# Tuning a minibinder against a Sphingomonas DUF2141 protein

One face of the DUF2141 domain-containing protein from Sphingomonas is a patchwork of strands and loops, with aromatic and aliphatic side chains next to a cluster of charged ones. A 63-residue minibinder covers this surface with its three helices and short tail.

Target sequence: MAGERDAAAPAAQGLMRRVGLLLAALLAVAAAPPPSGPEPGTDEGRCRPGDNSPTIEVSVEGLKDRTGVLRLELYSSDPKDFLAGDKDLLAAGKTFRRVVEAPLASGPVKLCLRAPAPGTYALALIHDRDNKRSFSIWHDGVGFAGNPPVTHGKPPPDKARITIGNGQTQTVIIMNYMRGLFTFGPVGGK

Starting binder: MTLEELIEYVKEVAEEDDLTEEEKQEKAKEGLEKLENNDLKKKLKEDMKEFVEFRMQLKKRRR

All structures and binding effects here come from computation, not experiment. Each variant makes one substitution in the current lead, the best design so far, and is compared with it.

## R61Q

Assuming the binder acquires R61Q, the complex is predicted to be less stable. Arg61, in the binder's third helix, forms a salt bridge with the target's Glu73, rests against Leu83 and Ile126, and shares a backbone hydrogen bond with Asp86.

Glutamine keeps Leu83 and hydrogen bonds to Glu73, but loses the rest. The binder's Arg62 also loses its salt bridge to the target's Glu39, so weaker charge pairing is a likely cause.

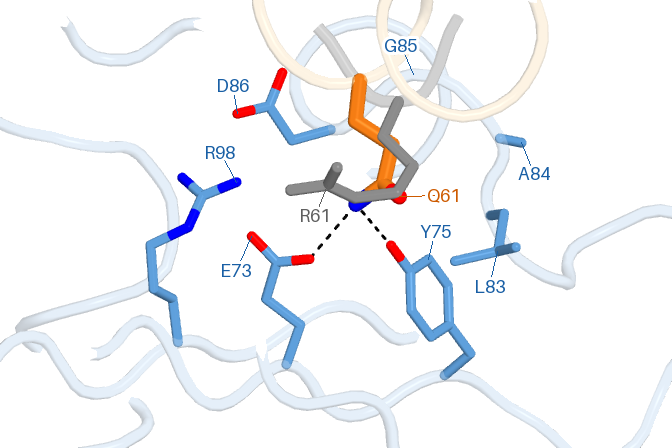
R61Q, with the old side chain in gray, the new one in orange, and target residues including Glu73, Leu83 and Asp86 in blue. Dashes in these pictures mark polar contacts in a single prediction; the text follows the consensus of the predictions, so the two can differ.

## F54S

Once F54S is made, the modelled interaction is severely undermined. Phe54, in the binder's third helix, nestles among the target's Ile137, Val142, Phe144, Val150, Gly153, Lys154 and Phe184. The variant cannot be placed reliably, but a small, polar serine would probably leave this largely hydrophobic pocket empty.

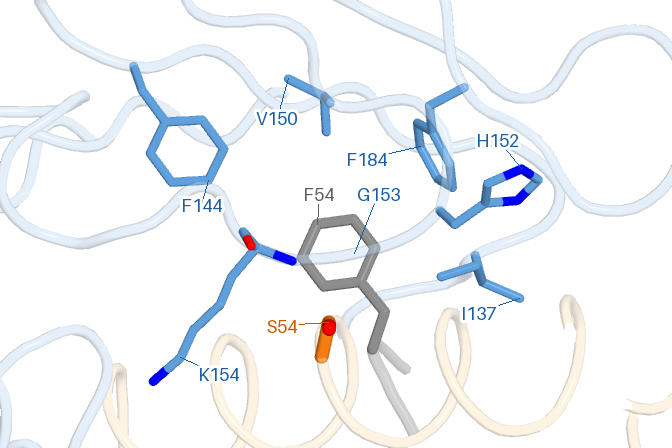
F54S laid onto the earlier design's pose, near the target's Ile137, Phe144, Val150 and Phe184.

## E15T

With E15T applied, predicted binding is roughly maintained. Glu15, in the binder's first helix, only grazes the target's His139, and threonine makes no lasting contact. Little seems to be at stake, and the current lead keeps glutamate.

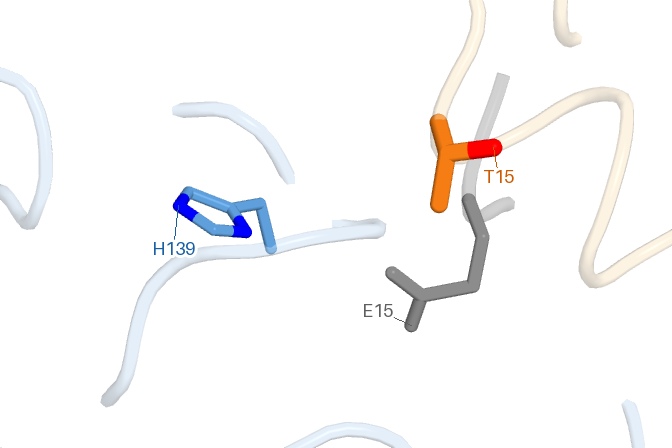
E15T beside the target's His139.

## R63Y

Under R63Y, the computed affinity moves downward. The binder's last residue, Arg63, hydrogen bonds through its backbone to the target's Asp86. Tyrosine lies instead against the target's Arg71, Arg98, Arg133 and Ser134, while the binder's Arg61 loses its hold on Asp86 and Ile126. The ring appears to draw the tail away from more useful contacts.

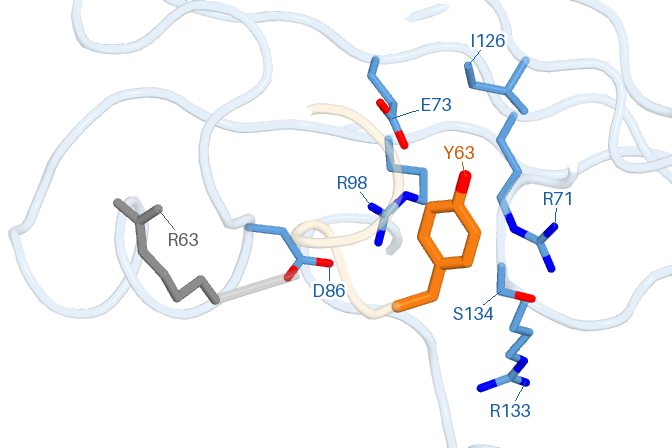
R63Y, with the old binder laid onto the new pose, near the target's Arg71, Asp86, Arg98 and Arg133.

## F51H

If the binder takes on F51H, the complex is expected to be less stable. Phe51, in the binder's third helix, touches the target's Ile137, Trp138, Met178, Phe182 and Phe184. Histidine adds hydrogen bonds to the target backbone at Phe182 and Thr183, but gives up Ile137, Trp138 and Met178. The polar bonds apparently cannot repay the lost hydrophobic packing.

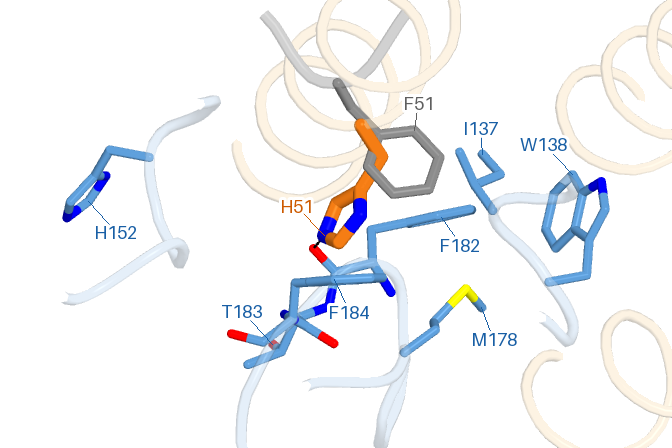
F51H among the target's Ile137, Trp138, Met178, Phe182 and Thr183.

## F54I

Once F54I is made, the predicted interaction is much weaker. No trustworthy pose emerges, so the new contacts are unknown. Hydrophobicity alone seems insufficient: a shorter, branched side chain may not span the pocket around the target's Phe144 and Val150 as a flat ring does.

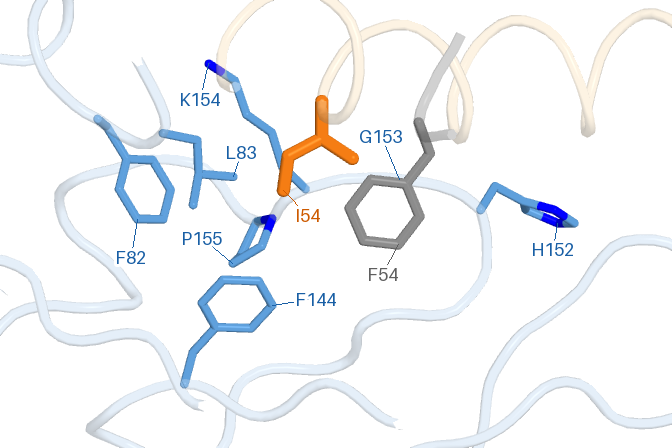
F54I laid onto the earlier design's pose, near the target's Phe144, His152 and Lys154.

## R63Q

With R63Q applied, modelled binding is enhanced. Glutamine preserves arginine's backbone hydrogen bond to the target's Asp86 and settles against Gly85, Lys87 and Asp88. It also hydrogen bonds to the target backbone from Asp86 to Asp88, and to the Asp88 side chain.

An amide can both donate and accept hydrogen bonds, which plausibly suits this polar helical stretch. R63Q joins the current lead.

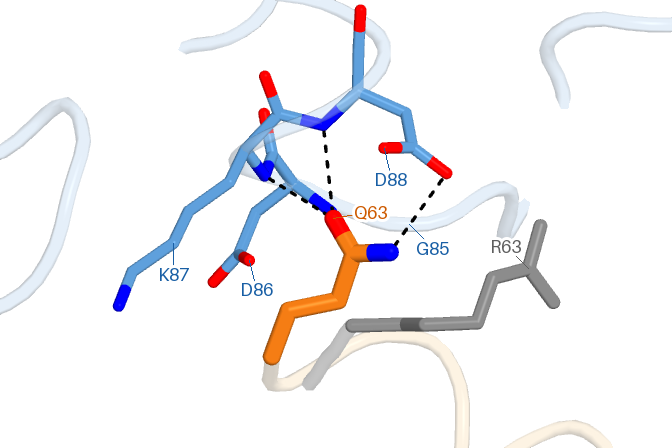
R63Q alongside the target's Gly85, Asp86, Lys87 and Asp88.

## R61Q alongside Gln63

Under R61Q, the predicted affinity of the new lead drops sharply. The binder's Gln61 hydrogen bonds to the target's Glu73 and Tyr75 and retains the backbone bond with Asp86. Yet the salt bridge to Glu73 disappears again, as does the one from the binder's Arg62 to the target's Glu39. Neutral hydrogen bonds look like poor replacements.

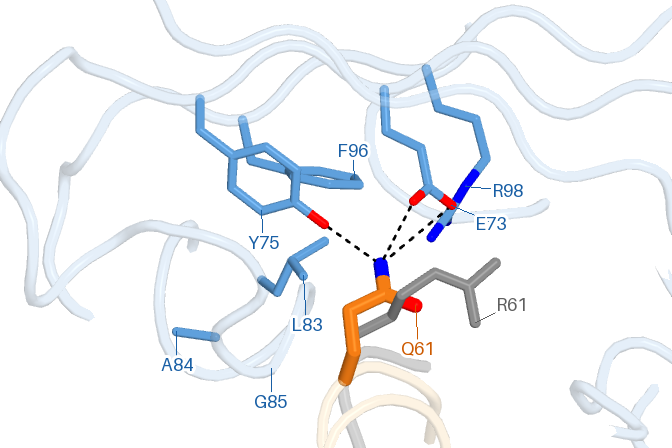
R61Q near the target's Glu73, Tyr75 and Leu83.

## V10I

Assuming the binder acquires V10I, the complex is predicted to be about as stable as before. In the first helix, both valine and isoleucine lean on the target's Trp138 and Leu181. The extra carbon finds no new partner, and valine stays.

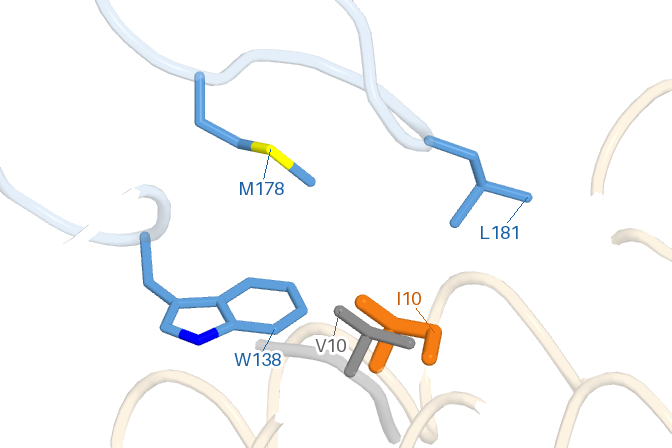
V10I with the target's Trp138, Met178 and Leu181.

## F54Y

Once F54Y is made, the computed interaction is greatly undermined. Tyrosine adds just a hydroxyl to the ring that sits among the target's Val142, Phe144 and Val150, yet the binder's placement becomes uncertain. The pocket may lack the room or the hydrogen-bonding partner this group needs.

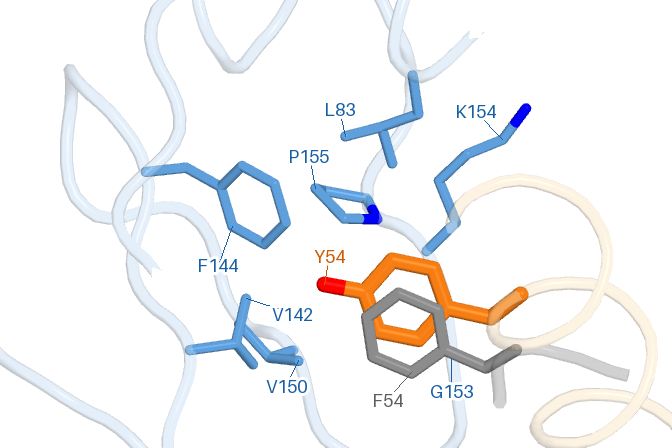
F54Y laid onto the earlier design's pose, near the target's Val142, Phe144 and Val150.

## R55D

With R55D applied, binding is predicted to improve. Arg55, in the binder's third helix, simply rests on the target's Ile137. Aspartate keeps that contact and adds a hydrogen bond to the Ile137 backbone, a natural role for a short carboxylate.

Nearby, the binder's Phe51 and Phe54 pick up the target's Trp138 and Ile137, respectively, although its Glu21 loses a hydrogen bond to Trp138. The new backbone bond may help seat this target loop against the helix. R55D is carried forward with R63Q.

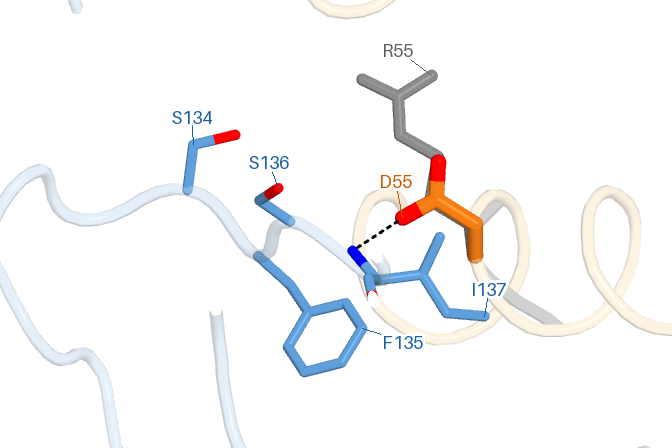
R55D beside the target's Ser134, Phe135, Ser136 and Ile137.

## F54W

Under F54W, the modelled affinity falls steeply. Tryptophan still touches the target's Phe144, Gly153 and Lys154, but trades Ile137, Val142 and Val150 for Leu83 and His152. The larger ring system seems unable to sit where phenylalanine does.

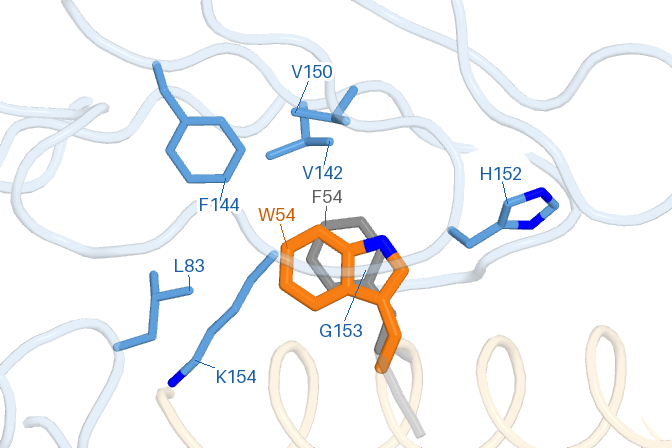
F54W among the target's Leu83, Val142, Phe144, Val150 and His152.

## K60S

If the binder takes on K60S, the expected stability of the complex is about the same. At this third-helix position, lysine and serine alike merely brush the target's Gly85. The current lead keeps lysine.

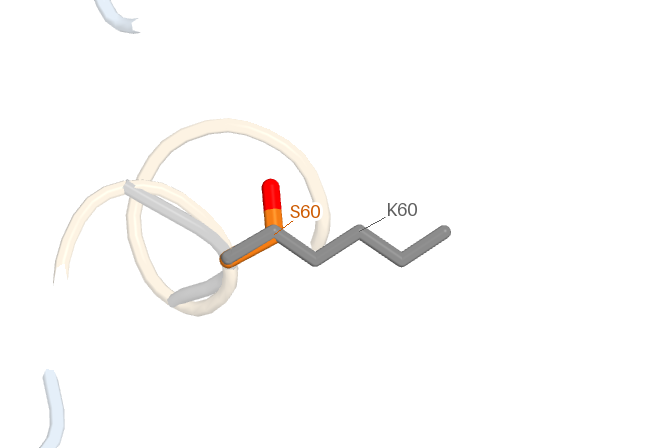
K60S, with no target residue close enough to be drawn.

## M48F

Once M48F is made, the predicted interaction is strengthened. Both methionine and phenylalanine reach from the third helix to the target's Phe182, and a rigid aromatic ring may be the better match. Other contacts are both gained and lost, so the cause is not clear from contacts alone. M48F joins R55D and R63Q in the current lead.

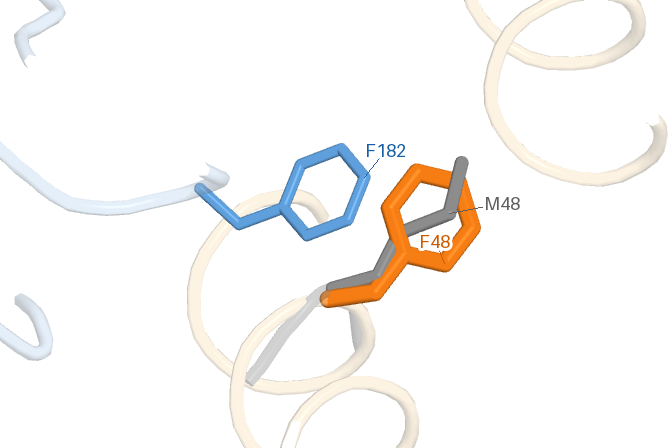
M48F next to the target's Phe182.

## D55S

With D55S applied, computed binding is reduced. Serine touches the target's Ile137 but, like the original arginine, makes no hydrogen bond to its backbone. The binder's Lys59 also loses a bond to the backbone of the target's Phe135. This supports the idea that aspartate helps by gripping the loop's backbone, and it stays.

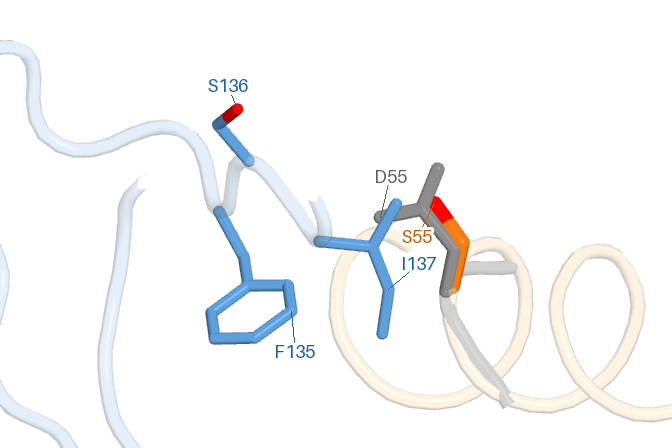
D55S beside the target's Phe135, Ser136 and Ile137.

## R61Q alongside Phe48, Asp55 and Gln63

Under R61Q, the predicted affinity moves downward. Glutamine hydrogen bonds to the target's Tyr75 but loses the Glu73 salt bridge and the Ile126 contact. The binder's Arg62 now pairs with Glu73, apparently without making up the difference. Arg61 stays.

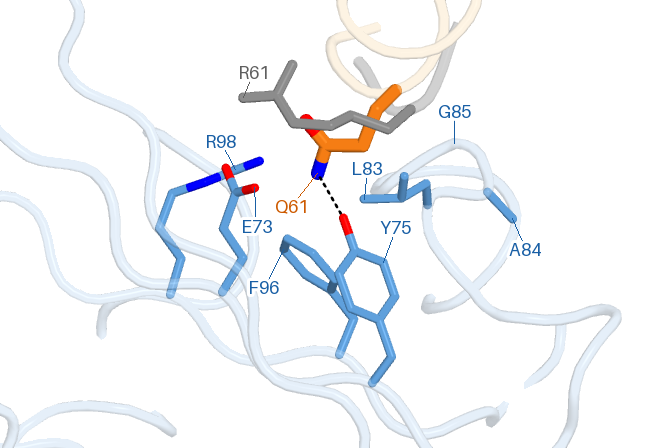
R61Q with the target's Glu73, Tyr75, Leu83 and Arg98.

## The resulting design

The best design overall combines M48F, R55D and R63Q. It is predicted to bind far better than the starting binder, with a confidently modelled interface.

Final binder: MTLEELIEYVKEVAEEDDLTEEEKQEKAKEGLEKLENNDLKKKLKEDFKEFVEFDMQLKKRRQ

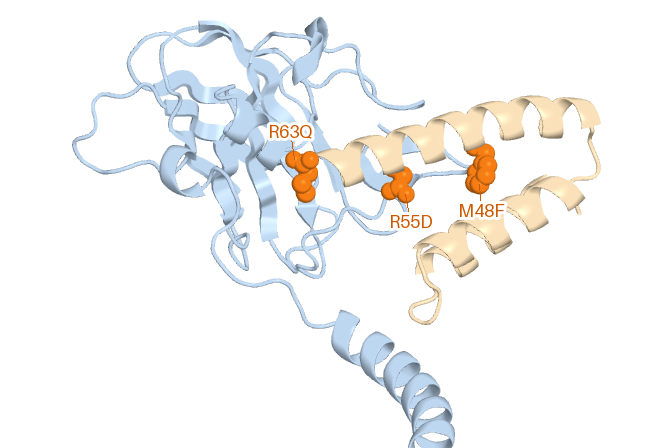
The whole final complex, with the target in pale blue, the binder in pale orange, and the side chains from M48F, R55D and R63Q as orange spheres.

## What this target wants from a binder

The predictions favor an interface carried by the binder's third helix and tail, with phenylalanines at its center. Position 54 fills the pocket around the target's Phe144, position 51 covers its Trp138 and Met178, and position 48 meets its Phe182.

Around that core, they favor specific polar partners: aspartate at 55 for the backbone of the target's Ile137, arginine at 61 for its Glu73, and glutamine at 63 for its stretch from Asp86 to Asp88.

They argue most strongly against serine, isoleucine, tyrosine or tryptophan at 54, and consistently against glutamine at 61. Histidine at 51, serine at 55 and tyrosine at 63 are also disfavored. The substitutions tried at binder positions 10, 15 and 60 make little predicted difference.